Q: What is the starting design, and how does it sit on its target?

A: It is a nanobody against a glutathione-dependent peroxiredoxin from Alphaproteobacteria.

Target: MKYTVGDEFPDVTFNWMDDNFEVQKADSRELFNNKKIILIGMPGAFSPTCSMMHLPSFIKSVKEFERLKIDEIFCVLVNDVYVAKVWGETTGANKAGIRIITDPLSILAETLDFEFTVKGTGLLRRLQRFTAVINNKKIEKLYFEKERGVCDMTSAQTVLKDLA

Starting nanobody: QVQLQESGGGLVQPGGSLRLSCAASGSGSDLFIVGWYRQVPGKERELVATIMPLNVTKFADSARGRFTISRGNAKNTVYLQMNNLKPEDTAVYYCWSLSPWSGGEKTWGQGTQVTVSS

Computed backbone of the complex, before any changes:
Amino acid sequence: MKYTVGDEFPDVTFNWMDDNFEVQKADSRELFNNKKIILIGMPGAFSPTCSMMHLPSFIKSVKEFERLKIDEIFCVLVNDVYVAKVWGETTGANKAGIRIITDPLSILAETLDFEFTVKGTGLLRRLQRFTAVINNKKIEKLYFEKERGVCDMTSAQTVLKDLA
Amino acid sequence: QVQLQESGGGLVQPGGSLRLSCAASGSGSDLFIVGWYRQVPGKERELVATIMPLNVTKFADSARGRFTISRGNAKNTVYLQMNNLKPEDTAVYYCWSLSPWSGGEKTWGQGTQVTVSS
Repeated sequence: MKYTVGDEFPDVTFNWMDDNFEVQKADSRELFNNKKIILIGMPGAFSPTCSMMHLPSFIKSVKEFERLKIDEIFCVLVNDVYVAKVWGETTGANKAGIRIITDPLSILAETLDFEFTVKGTGLLRRLQRFTAVINNKKIEKLYFEKERGVCDMTSAQTVLKDLA
Repeated sequence: QVQLQESGGGLVQPGGSLRLSCAASGSGSDLFIVGWYRQVPGKERELVATIMPLNVTKFADSARGRFTISRGNAKNTVYLQMNNLKPEDTAVYYCWSLSPWSGGEKTWGQGTQVTVSS
């Protein structure tokens, strides 16, 4: 990861499909301005760890993070807005108020130096798993896993213990 | 470009049912994401029901439990089944579709009137 705690989160543009099925576009400066947020990044929608561990841990904990004054939880993927929209509906993330945003050109993944490719399964230019606490665009906490397919250090449980 | 034609609107008594159809034609007429808005004159339109790939559905609170949305066998038709209709359901109903290749713009039908007489 090229960025660390204390750095300003990079200026990148995200796309997503809102609750009215309209495609929206905004940069991180606009989305994160004057807010304390959690950003969870992961390799992609419908993959096992993303669908069964990482995202669900945050869905289950939304009210606890609200009590800790987290203004919004974002989930970033390199998938297109259509994959992200349907995944957000089927996981319950959208209903829980977690906004799934996309980095479809892998610009954030490249900017963070946190990109990977597994050619055999067609996982191209994917974002490695992380969780970040960002306060008014400044990175306050940053969590990674030691290996792919693991969700431990990046889970909502870990972040809740540190914020408590 | 997909062209959409609604049908099945009409006059119905409270408690009755109607089935609206949205039929697609033209290039790329297989339907991907399809929804229904309703419009009462002078009010903002309401997104009533949406069907997504793998038949994932979403409903407005006002419609949940009373309306269902489904795909036809030919993949170019979507149905909105409206049961237990109320005077508040009176509106022009528009179907729309969203193509993954058209940059995110919706294609709209012409609308069909539903009137629930009190």

Numbering is sequential along each chain, not by an antibody scheme. All structures and mutation effects here are inferred from computer predictions, not measured.

The nanobody covers a target strand and loop spanning Met17 to Val23, plus a helix running through Tyr82 to Thr90. All three of its CDR loops and framework Leu47 meet target Phe21. Each design mutates the template, meaning the best nanobody so far.

Q: What does p.Lys106Leu do? This CDR3 lysine hydrogen-bonds to the backbone of target Asn20 and Phe21, lies against Phe21 and forms a salt bridge with Glu22.

A: Predicted binding is far weaker, with no reliable pose. Leucine is hydrophobic like the lysine's stem, but lacks the charged tip that probably anchors it here.

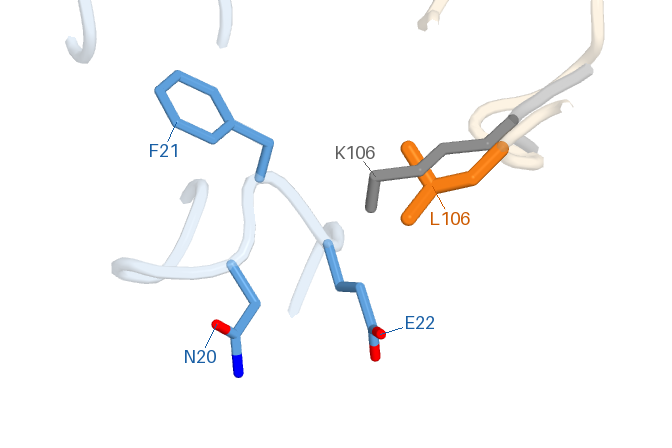
The p.Lys106Leu site with target Asn20, Phe21 and Glu22; the old side chain is gray, the new one orange and target residues blue. Here and below, any dashes link polar atoms that lie close in one sampled model; a bond that most other predictions lack is treated as absent in the text.

Q: And p.Leu98Lys, where the CDR3 leucine rests against target Met17?

A: It underperforms badly in silico, and its placement is uncertain. A charge is probably costly to bury beside methionine.

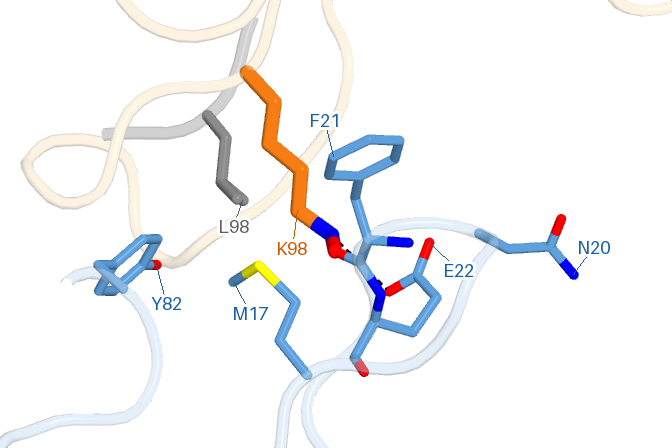
The p.Leu98Lys site with target Met17, Phe21 and Tyr82.

Q: What about p.Leu98Arg, p.Ser99Arg and p.Pro100Arg together? Leu98 touches target Met17, Ser99 makes a backbone hydrogen bond to target Tyr82, and Pro100 leans on that tyrosine.

A: The predicted loss is large, and no dependable pose emerges. Three bulky positive residues may suit this largely nonpolar patch poorly, though their effects cannot be separated.

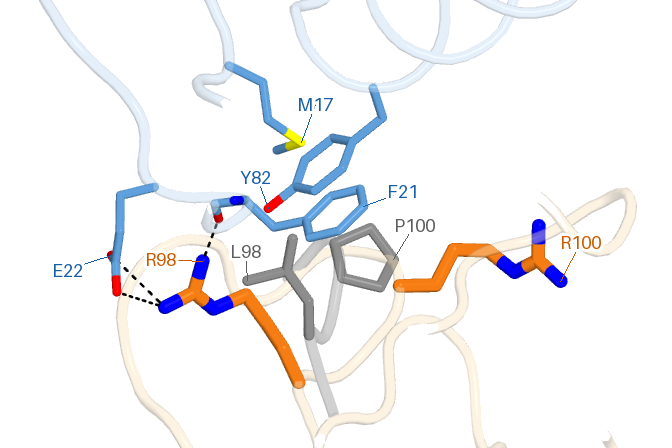
Mutations p.Leu98Arg and p.Pro100Arg near target Met17, Phe21 and Tyr82.

Q: In CDR2, Met52 lies against target Phe21, Val86 and Glu89. How does p.Met52Tyr fare?

A: It is expected to reduce affinity sharply, and the complex is left uncertain. A rigid ring may not fit where flexible methionine bends between strand and helix.

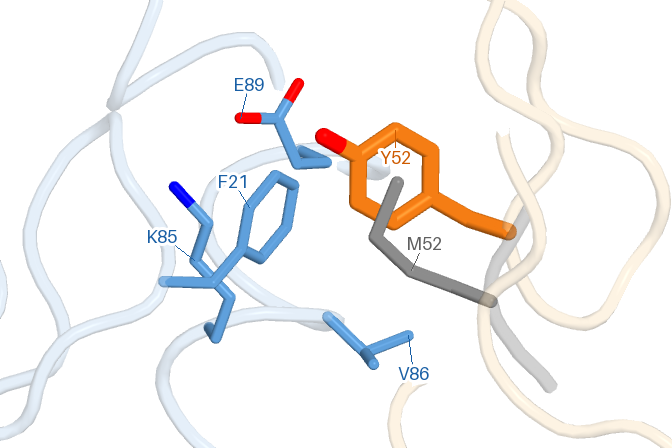
The p.Met52Tyr site with target Phe21, Val86 and Glu89.

Q: Gly104 in CDR3 only grazes target Val23 and Tyr82. What comes of p.Gly104Val?

A: Predicted binding is about the same, so the template stays. Valine settles against target Val23, and nanobody Gly103 gains a backbone hydrogen bond to Tyr82. There seems to be room here, though these contacts bring no clear benefit.

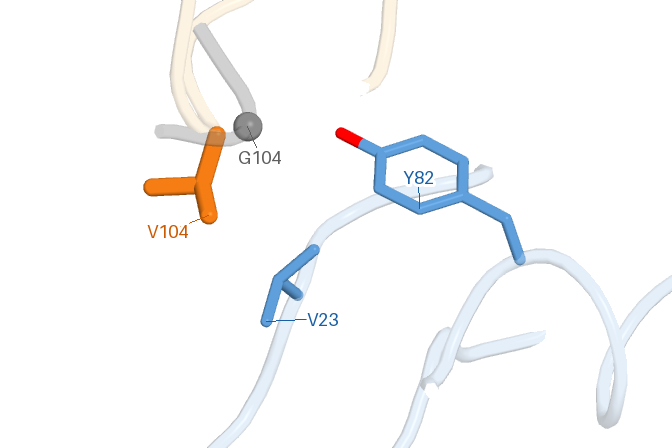
The p.Gly104Val site with target Val23 and Tyr82.

Q: Suppose p.Met52Trp, p.Val56His and p.Leu98Phe are combined. Met52 touches target Phe21, Val86 and Glu89, Val56 touches Thr90, and Leu98 touches Met17.

A: This design greatly underperforms in silico, without a trustworthy pose. Three larger rings may crowd the interface, but no one mutation can be blamed.

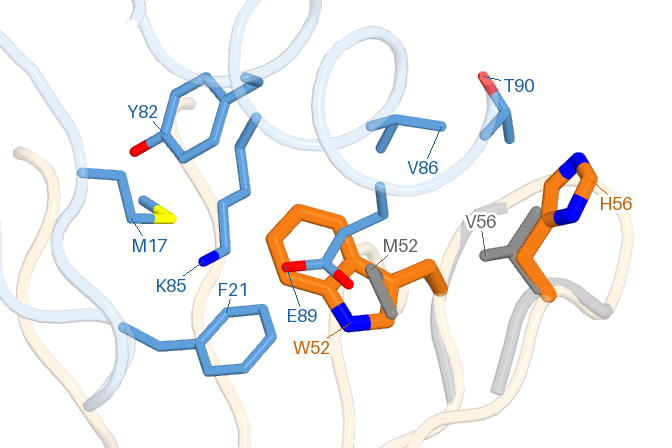
Mutations p.Met52Trp and p.Val56His overlaid on the template's pose, with target Phe21, Val86, Glu89 and Thr90.

Q: What happens with p.Ile33Met, at a CDR1 position touching target Phe21?

A: It brings a predicted gain and becomes the template. Methionine touches the same phenylalanine, so the contacts alone do not explain this. Its unbranched chain may fit the ring more comfortably.

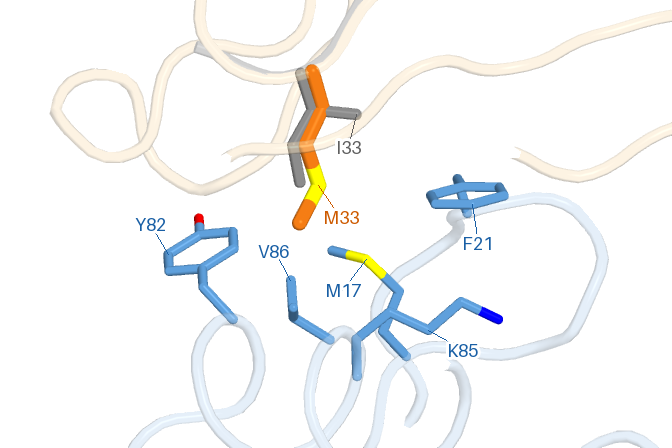
The p.Ile33Met site with target Met17, Phe21, Tyr82 and Lys85.

Q: Trp96 in CDR3 also meets target Phe21. What does p.Trp96Val do to the new template?

A: Predicted binding is much weaker, and the nanobody has no convincing placement. Valine probably leaves a gap where the broad indole ring covered the phenylalanine.

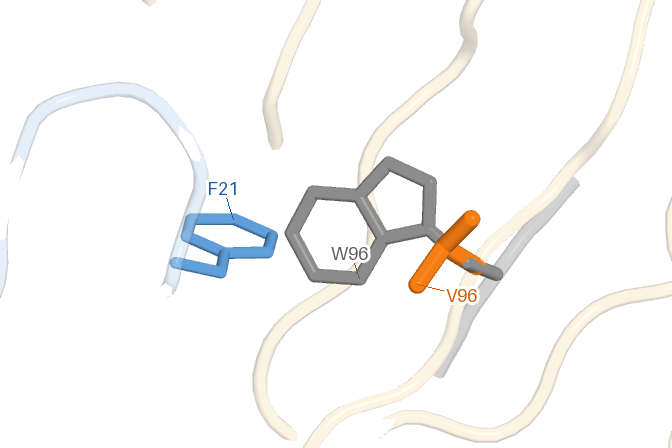
The p.Trp96Val site with target Phe21.

Q: And p.Val56Gly, where the CDR2 valine sits against target Thr90?

A: A steep predicted loss follows, with the pose in doubt. Glycine removes the side chain that meets the helix and may also loosen the loop.

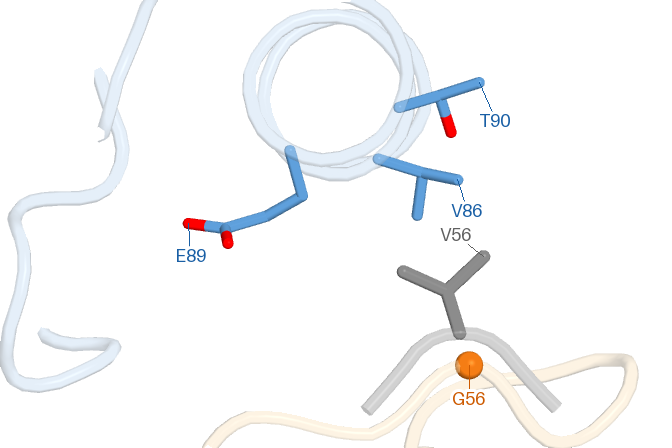
The p.Val56Gly site with target Val86, Glu89 and Thr90.

Q: How about p.Thr50Asp? This CDR2 threonine borders target Phe21.

A: It is expected to reduce affinity. Aspartate still touches Phe21, and nanobody Met33 reaches target Lys85, but nanobody Leu47 loses Phe21 and Lys58 loses its salt bridge to target Glu89. A negative charge beside the ring probably unsettles its neighbors.

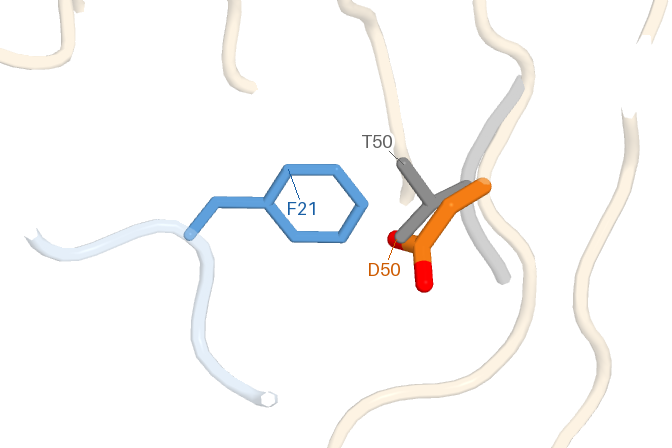
The p.Thr50Asp site with target Phe21.

Q: Take p.Phe32Trp, p.Met52Lys and p.Pro100Asp together. Phe32 and Pro100 touch target Tyr82, while Met52 touches Phe21, Val86 and Glu89.

A: The combination falls far below the template in silico and yields no reliable pose. Charges at two nonpolar contacts could be responsible, though the larger ring may contribute.

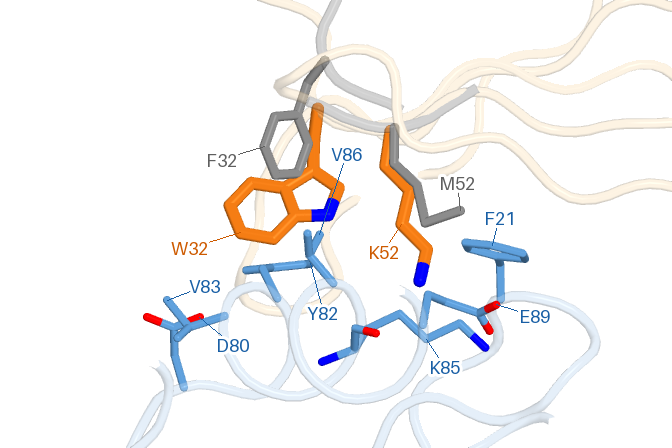
Mutations p.Met52Lys and p.Phe32Trp overlaid on the template's pose, with target Phe21, Tyr82, Val86 and Glu89.

Q: In the current template, Gly104 makes a backbone hydrogen bond to target Tyr82. What does p.Gly104His give?

A: It is expected to enhance affinity, and it joins p.Ile33Met in the template. Histidine lies against target Val23 and Tyr82 and hydrogen-bonds to the tyrosine. Valine reached Val23 without benefit on the earlier template, so engaging Tyr82 with a polar ring may be the difference.

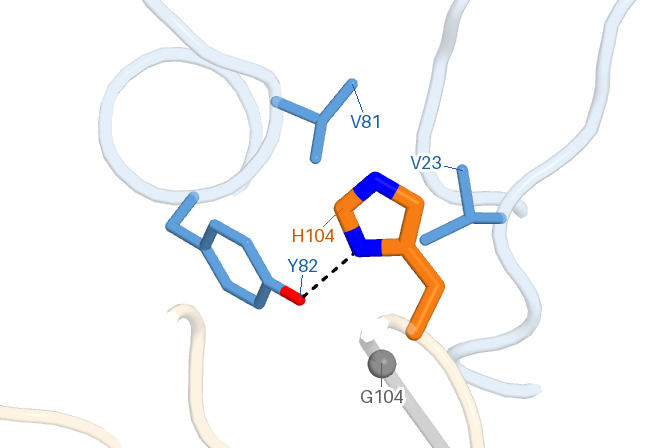
The p.Gly104His site with target Val23, Val81 and Tyr82.

Q: What about p.Trp96Gln, p.Leu98Phe and p.Gly103Phe? Trp96 touches target Phe21, Leu98 now touches Met17 and Tyr82, and Gly103 has no lasting contact.

A: Predicted binding drops heavily, and no pose is credible. Losing the tryptophan is a plausible cause, given the valine result there, but either new phenylalanine could also interfere.

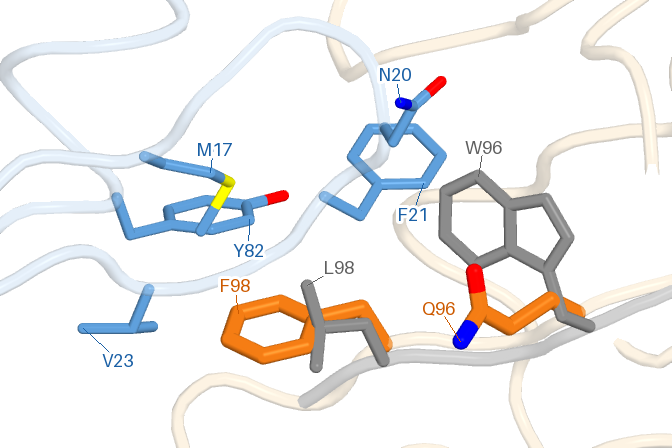
Mutations p.Leu98Phe and p.Trp96Gln with target Met17, Phe21 and Tyr82.

Q: Phe32 in CDR1 rests on target Tyr82. What is the effect of p.Phe32Tyr?

A: Predicted binding is essentially unchanged, and the mutation is not kept. Tyrosine preserves the contact, and nanobody Met33 picks up target Lys85. The added hydroxyl appears to matter little.

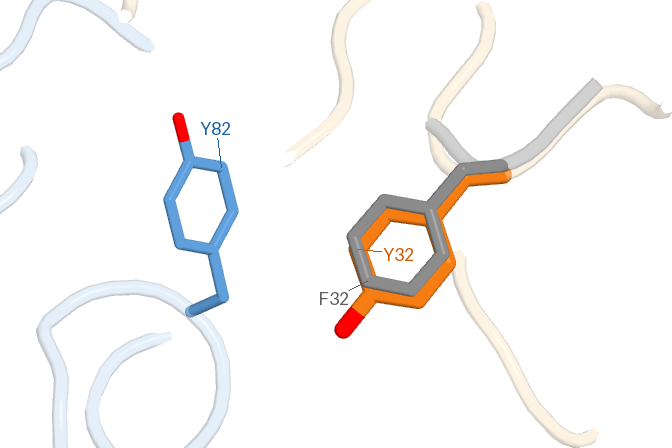
The p.Phe32Tyr site with target Tyr82.

Q: How do p.Pro53Lys, p.Lys58Arg and p.Gly103Ser fare together? Pro53 brushes target Val86, and Gly103 has no stable contact. Lys58 forms salt bridges with target Asp19 and Glu89, lies along Glu89 and sits near the like-charged Lys85.

A: The design underperforms the template in silico. Arginine keeps both bridges and stays near Lys85, but leans on Asp19 instead of Glu89. Lys53 and Ser103 add no real contact, while nanobody Met33 gains target Lys85 and Val56 gains Glu89. These contacts do not explain the loss.

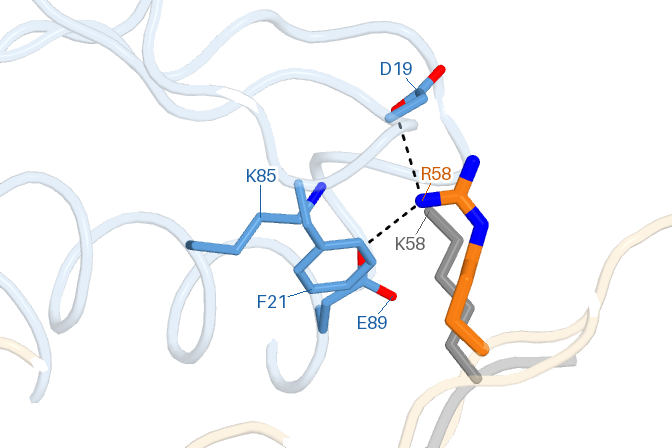
The p.Lys58Arg site with target Asp19, Phe21, Lys85 and Glu89.

Q: And p.Phe32Glu, p.Thr50Ala and p.Glu105Lys? Phe32 touches target Tyr82, Thr50 touches Phe21, and Glu105 in CDR3 makes no consistent contact.

A: Predicted binding is stronger, so all three enter the template. Alanine still meets Phe21, neither Glu32 nor Lys105 holds a target contact, and nanobody Lys58 shifts its packing from target Glu89 to Asp19. A small nonpolar residue may suit Phe21, consistent with the aspartate result, but no single mutation can take the credit.

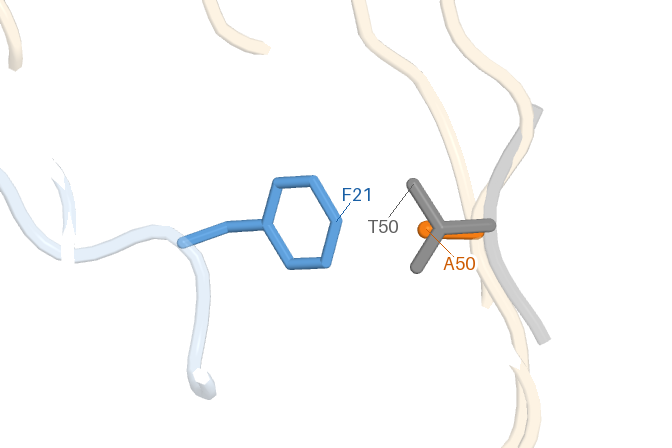
The p.Thr50Ala site with target Phe21.

Q: Which design is best overall?

A: The one carrying p.Phe32Glu, p.Ile33Met, p.Thr50Ala, p.Gly104His and p.Glu105Lys. It far outperforms the start in silico, although its predicted interface is only moderately confident.

Its sequence: QVQLQESGGGLVQPGGSLRLSCAASGSGSDLEMVGWYRQVPGKERELVAAIMPLNVTKFADSARGRFTISRGNAKNTVYLQMNNLKPEDTAVYYCWSLSPWSGHKKTWGQGTQVTVSS

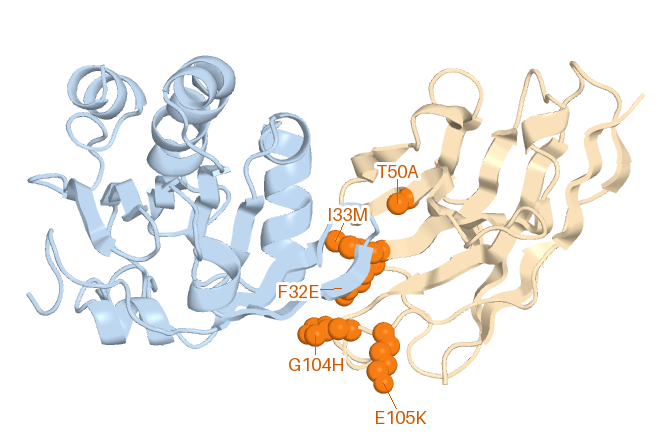
The whole final complex, with the target pale blue, the nanobody pale orange and side chains that differ from the start as orange spheres.

Q: What does this target want from a binder?

A: The predictions favor a close, mostly nonpolar enclosure of target Phe21, built from nanobody Met33, Leu47, Ala50, Met52, Trp96 and Leu98. That means a broad aromatic at 96, flexible methionines at 33 and 52, an aliphatic side chain at 98 and something small and uncharged at 50. Nanobody Val56 supplies a compact contact with target Thr90.

Around that core, they favor a polar ring at nanobody position 104, meeting target Tyr82 alongside Ser99 and Pro100. Nanobody Lys106 pairs with target Glu22 and the nearby backbone, while Lys58 pairs with Asp19 and Glu89, though it is never mutated alone. The ring at nanobody position 32 appears dispensable, at least in the combination tried.

The predictions argue against charges at nanobody positions 50 and 98, a bulky ring at 52, shrinking Trp96 or Val56, and removing the charged tip of Lys106.